# Fitting a minibinder to nicotinamide-nucleotide adenylyltransferase

This site on nicotinamide-nucleotide adenylyltransferase mixes acidic and basic side chains with aromatic rings and exposed backbone. A binder has to cover the nonpolar surface while replacing the hydrogen bonds that polar groups would otherwise make with water. All structures and binding outcomes here were computed, not measured.

Target sequence: MMRAFYIGRFQPYHFGHHAVITRIAEEVDELVIGIGSAQKSHEATDPFTAGERVLMLYNALENLPVRHYVLPIEDVRYNSIWVHHVASRTPRFDVVYSNNPLVIQLFREAGFCVKESPLYVRERYSGTEIRRRMIAGEKWEHLVPKPVAETIKDIDGITRLRNVSASDSNFSL

Starting 70-residue binder: MSHLTPKQRERVEWHIEAFAEAYEEKFGEGTAERARRVLYRLADRMSAQEFLLLLAGVEPDEFDELERLA

This is the structural model for those sequences.
């Protein structure tokens, strides 16, 4: 039995992520999906909560033909302990898929088998470009799976994103 | 799209419409129907998953590539 690990911020989950995840599912028996920076929300770069992102992934992956787990993973202060932090929050996994150089380096140093993420990583699939379109009123729905678009609309996420982007620089709790 | 379950069909049609709206916004009124016809032909020839991955994040100015496949 082969279990893979794949992590992204999913702010929001988009077709770039979806293409990678569906390709990984063809090669493995189970998939652990980490939601990175799980503690962040209501910020210009991270508008959606971990729970909202879990819901996006749950519904977008409903027909994925492999067993999968969606697990929030908060940031840690030191990169040198990050792999152990991930391991403490996840089932054991045998292979890591990533196109993030830091993730690749950290897992390889820890002795994991790491594969580079497959096709369909395009500039327009970036969370940054999708959020820019949401703010600007440009079409973005075709860049994400239907359930992701529905979740964002249900929570009035465009309004939230615009509001937090306008005031984000000076806010502190 | 007789090979699709009702739920798969709803999801496929949603994405066809999302693209068609983006296409019409870029290329003008009346162009959405051309986009729909091509996309329905493609959806008829493949699984829902294959179609959604093919259409995934395709911009209006890349439509000619899809049309050549139809």
């Amino acid at each position: 039995m082969m279990r893979a690990f794949y992590i992204g911020r999913f702010q929001p989950y988009h077709f770039g992520h979806h293409a990678v995840i569906t390709r990984i599912a063809e090669e493995v028996d189970e998939l652990v999906i980490g939601i990175g920076s799980a503690q962040k929300s209501h910020e210009a770069t991270d508008p959606f909560t971990a729970g909202e992102r879990v819901l996006m992934l749950y519904n977008a992956l409903e027909n994925l033909p492999v067993r999968h787990y969606v697990l929030p993973i908060e940031d840690v202060r030191y990169n040198s302990i990050w792999v152990h932090h991930v391991a403490s929050r996840t089932p054991r996994f045998d292979v890591v898929y990533s196109n993030n150089p830091l993730v690749i380096q950290l897992f390889r140093e820890a002795g994991f088998c790491v594969k580079e993420s497959p096709l369909y990583v395009r500039e327009r699939y970036s969370g940054t470009e999708i959020r820019r379109r949401m703010i600007a009123g440009e079409k973005w729905e075709h860049l994400v799976p239907k359930p992701v678009a529905e979740t964002i609309k249900d929570i009035d996420g465009i309004t939230r994103l615009r509001n937090v982007s306008a005031s984000d620089s000076n806010f502190s709790l | 799209m007789s090979h699709l379950t009702p739920k798969q069909r709803e999801r496929v049609e949603w994405h066809i419409e999302a693209f068609a709206e983006a296409y019409e916004e870029k290329f003008g009124e009346g162009t959405a129907e051309r986009a729909r016809r091509v996309l329905y032909r493609l959806a008829d020839r493949m699984s829902a998953q294959e179609f959604l991955l093919l259409l995934a994040g395709v911009e209006p100015d890349e439509f000619d590539e899809l049309e050549r496949l139809a």

The binder laid helix 1 along the target's K139 to A149 stretch, with helix 3 against target A19 and T22. The loop leading into helix 4 faced target R124, Y125 and R133.

## The two ends of helix 1

Replacing E with Q at position 25 made predicted affinity rise sharply. The glutamate had only rested against target K139. Glutamine kept that contact, added one with E138, and hydrogen-bonded to the backbone of target G137 and K139. Its amide can donate hydrogen bonds, which a carboxylate cannot, and that probably suited this loop. A backbone hydrogen bond also appeared between binder G57 and target H142. This design became the current lead.

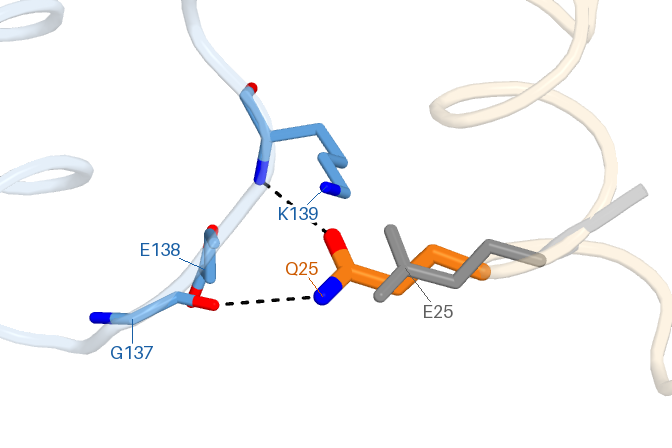
E to Q at position 25 beside target G137, E138 and K139, with the old side chain gray, the new one orange and target residues blue. Only one of the repeated predictions is pictured each time, with dashes for its possible hydrogen bonds; the description keeps to bonds found in a majority of the models.

With K to I at position 7, the design was expected to be a much weaker binder. Lysine had formed a salt bridge with target E62, whereas the isoleucine variant could not be placed reliably. A hydrocarbon side chain offers a carboxylate no polar partner, which may explain the loss.

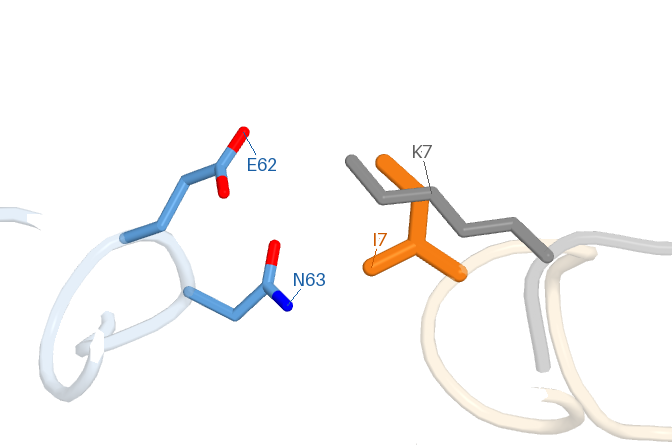
K to I at position 7, near target E62 and N63.

## The loop and the start of helix 4

Changing P to E at position 60 caused a steep fall in predicted affinity. Proline had only grazed target H142, while glutamate bridged to R133 and hydrogen-bonded to H142. However, binder E59 lost those same interactions, and G57 lost its backbone bond. The new acid apparently displaced its neighbour, and removing proline may also have loosened the local structure.

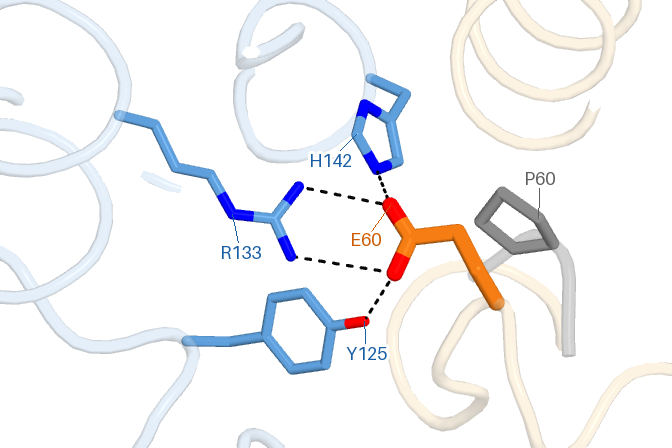
P to E at position 60, with target Y125, R133 and H142.

After G to W at position 57, the design was predicted to bind far more weakly. Glycine had made backbone hydrogen bonds to target R124 and H142. The variant yielded no dependable complex, plausibly because an indole could not fit where the backbones approached so closely.

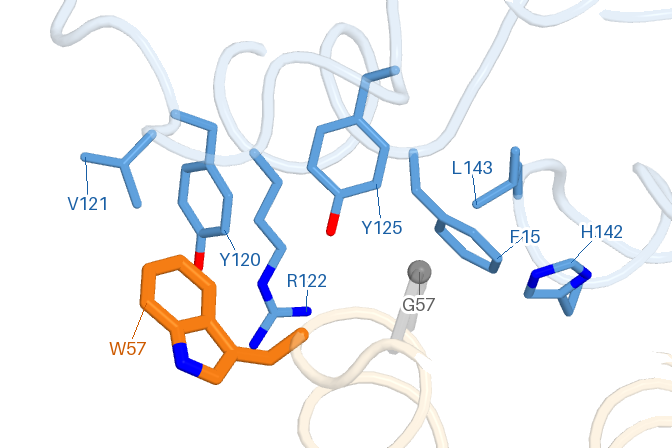
G to W at position 57, laid onto the earlier pose among target F15, R122, Y125 and H142.

## Helix 3

The design carrying L to A at position 54 was expected to be a stronger binder. Neither residue touched the target consistently, although binder W14 regained a contact with target E141. The contacts offered no clear explanation, so the effect was probably indirect. This became the current lead, carrying Q25 and A54.

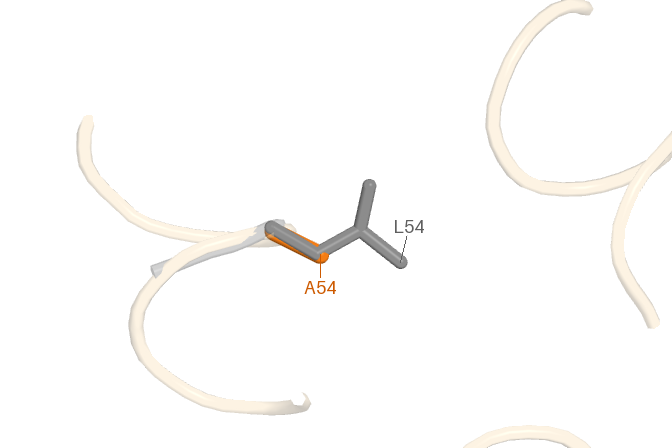
L to A at position 54, with no target residue close enough to draw.

Predicted affinity held about level with L to I at position 52. Isoleucine reached target F15, where leucine had made no lasting contact, and binder E59 gained a salt bridge with target R124. Those additions brought no evident benefit, and leucine stayed.

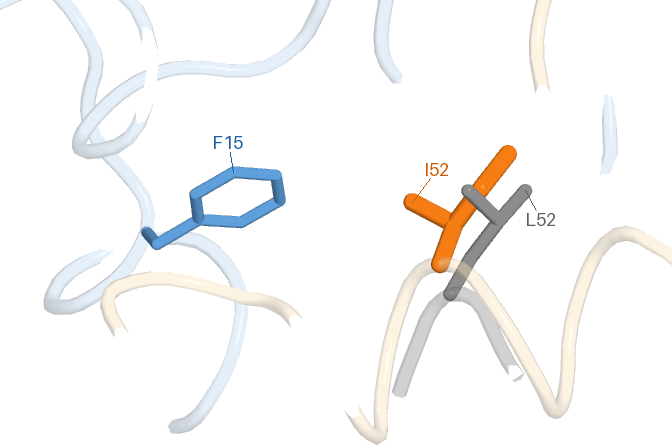
L to I at position 52, beside target F15.

## Helix 1 along the target's 137 to 146 stretch

For F to M at position 19, predicted affinity dropped a long way. Methionine leaned on target H142, which phenylalanine had hardly reached, and helix 3 gained contacts too. The interface therefore did not explain the decline. The rigid ring may have supported the binder's own fold.

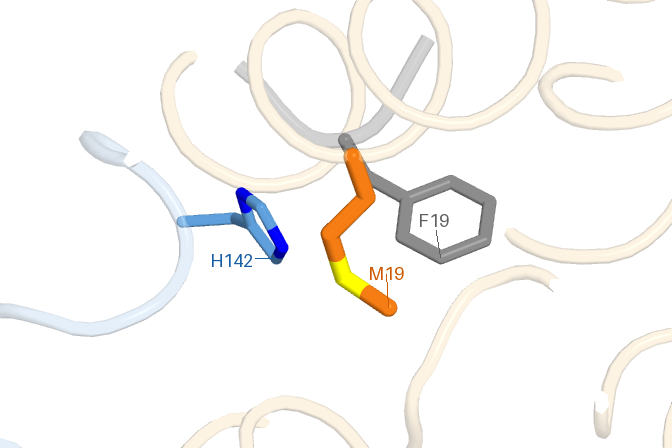
F to M at position 19, next to target H142.

Swapping Q for D at position 25 gave a design predicted to bind more weakly. Aspartate still touched target K139 but lost glutamine's backbone hydrogen bonds. Binder E21 also lost its salt bridge to K139 and sat near the like charge of target E141. Both acids had now fared worse than glutamine, suggesting that this position needed a donor with enough reach.

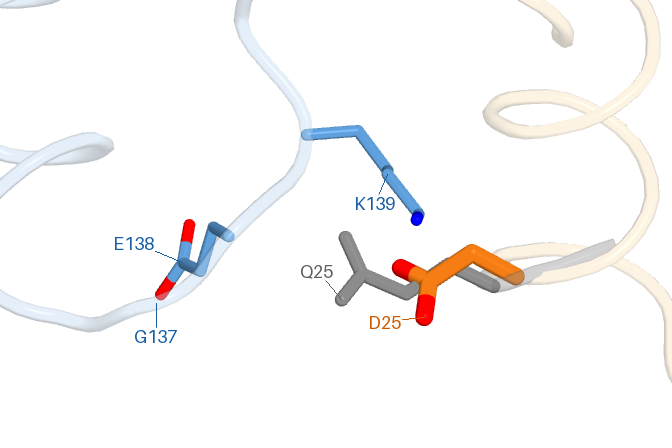
Q to D at position 25, with target G137, E138 and K139.

An H to F replacement at position 15 was expected to make a far weaker binder. Histidine had nestled against target F15, P145 and K146 and hydrogen-bonded to the K146 backbone. Phenylalanine touched target F15 and H142 but had no nitrogen to make that bond, which probably mattered. The G57 backbone bond vanished too, and new links from binder R11 to target N59 and E62 did not compensate.

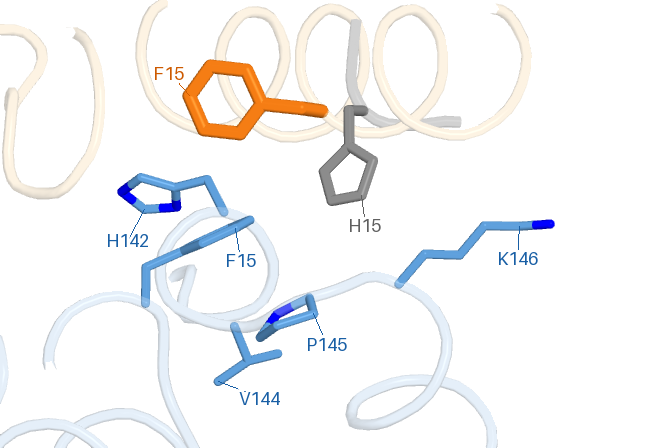
H to F at binder position 15, among target F15, H142, P145 and K146.

## The loop after helix 3

With G to A at position 57, predicted affinity fell heavily. The backbone hydrogen bond to target H142 gave way to one with R124. Even a methyl group seemed enough to disturb the fit, through crowding or by restricting the backbone angles available to glycine.

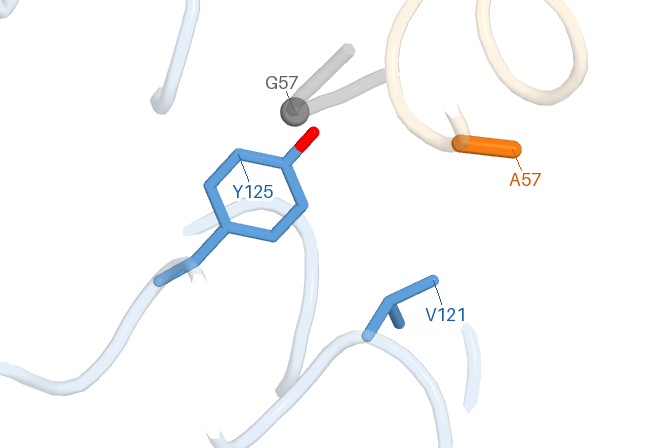
G to A at position 57 near target V121 and Y125, with the old binder laid onto the new pose.

The design with A to G at position 56 was predicted to bind more tightly. Alanine had rested on target F15. Glycine gave that up and made a backbone hydrogen bond to target R122, while binder R11 gained contact with target K146, and L53 with target T22. Extra flexibility may have let the loop settle better. G56 joined Q25 and A54 in the current lead.

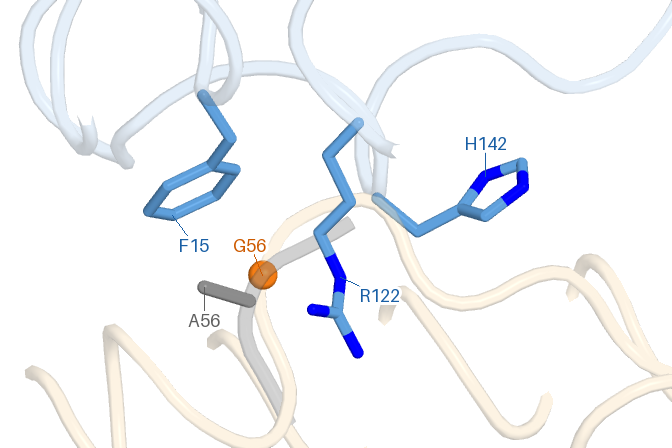
A to G at position 56, with target F15, R122 and H142.

Exchanging G for E at position 57 produced what was expected to be a much weaker binder. The backbone bonded to target R124 and Y125 instead of H142, and the acid found no salt bridge despite the nearby arginines. Large, small and charged replacements had all scored poorly here, pointing to a need for glycine itself.

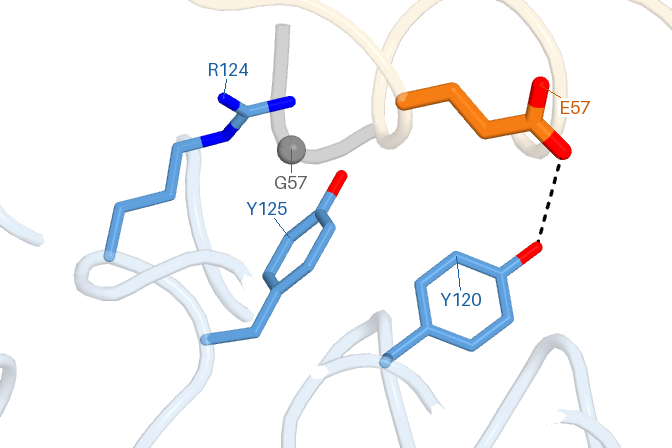
G to E at position 57 near target Y120, R124 and Y125, with the old binder laid onto the new pose.

## Side chains of helices 3 and 1

Predicted affinity barely moved for A to K at position 54. Alanine had just brushed target R122, and lysine made no persistent contact. Since a long side chain was tolerated, the earlier gain was unlikely to reflect small size alone. Alanine was retained.

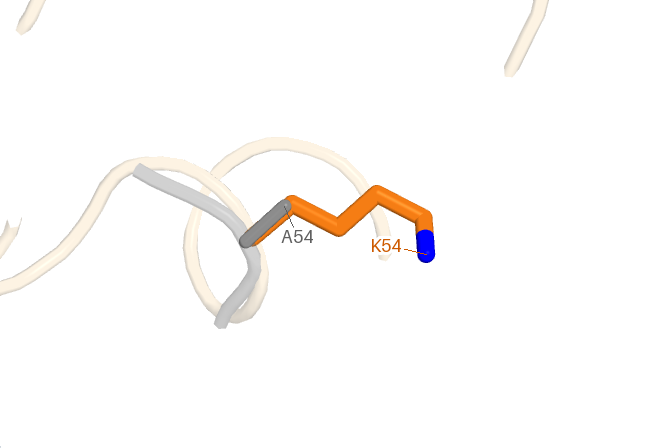
A to K at position 54, with no target residue within drawing distance.

When A was replaced by R at position 22, the design was predicted to bind much more weakly. Alanine had fitted against target K139 and H142, while arginine gave no trustworthy binding arrangement. It probably brought too much bulk, along with positive charge close to target K139 and R133.

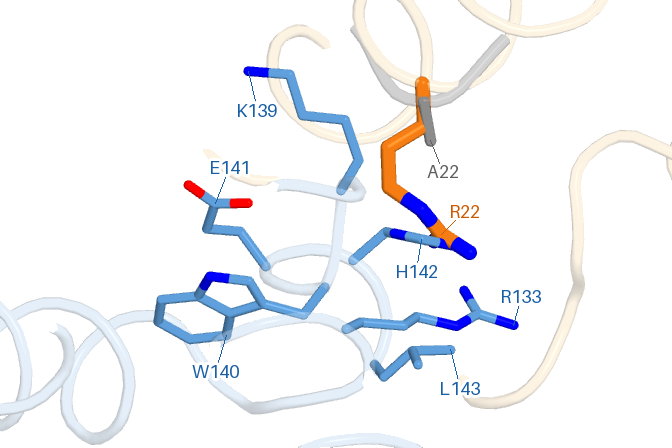
A to R at position 22, laid onto the earlier pose beside target R133, K139 and H142.

L to M at position 53 left predicted affinity essentially unchanged. Leucine had covered target A19 and T22, and methionine covered H18 and A19. This patch seemed to accept either hydrophobic shape, and the current lead kept leucine.

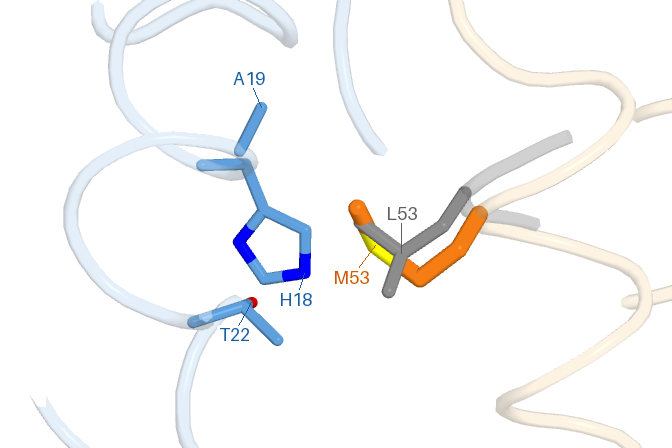
L to M at position 53, against target H18, A19 and T22.

The design with K to H at position 7 was expected to bind about as well as the current lead, which kept lysine. Histidine traded the salt bridge with target E62 for a hydrogen bond and close packing. Taken with the isoleucine result, this suggested that a polar partner mattered more than a full positive charge.

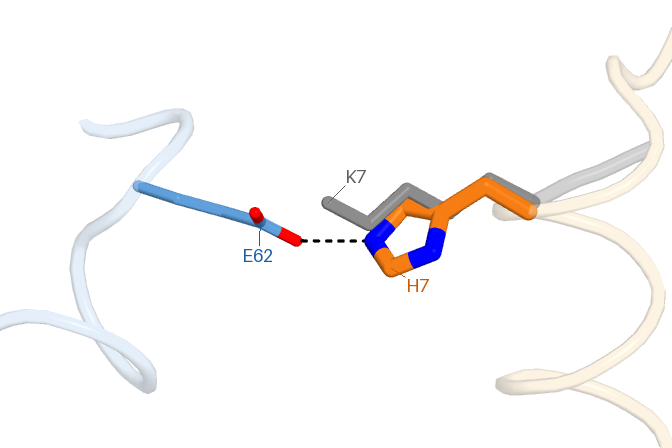
K to H at position 7, beside target E62.

## What the target wants from a binder

The best design combined E to Q at position 25, L to A at position 54 and A to G at position 56. It had a confidently modelled interface and was predicted to bind far more tightly than the starting design.

Its sequence: MSHLTPKQRERVEWHIEAFAEAYEQKFGEGTAERARRVLYRLADRMSAQEFLLALGGVEPDEFDELERLA

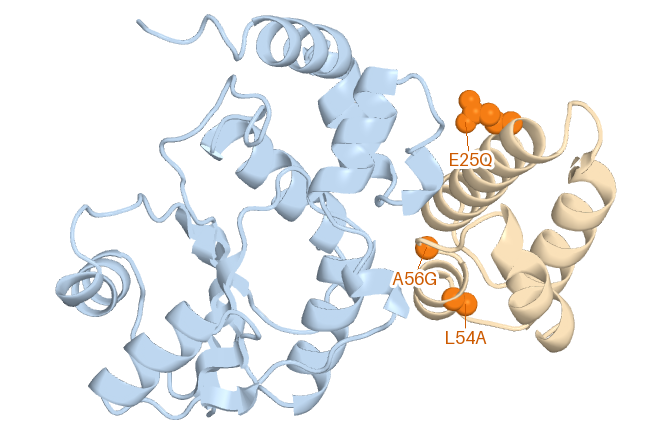
The whole final complex, with the target pale blue, the binder pale orange and side chains differing from the start as orange spheres.

On helix 1, the predictions favored a polar partner for target E62 at position 7, histidine at 15 for the target's K146 backbone, alanine at 22, and glutamine at 25 for the target's G137 to K139 loop. They also favored keeping F19, despite its minimal contact. Binder W14 and E21 contributed packing and a salt bridge, though neither was varied.

Elsewhere, they favored leucine or methionine at 53, alanine or lysine at 54, and glycine at both 56 and 57, with P60 retained and binder E59 paired to target R133 and H142. They disfavored any side chain tried at 57, arginine at 22, acids at 25 or 60, and nonpolar replacements at 7 or 15. Extra contacts alone did not raise predicted affinity, and several of the largest drops accompanied loss of the backbone bond between binder G57 and target H142.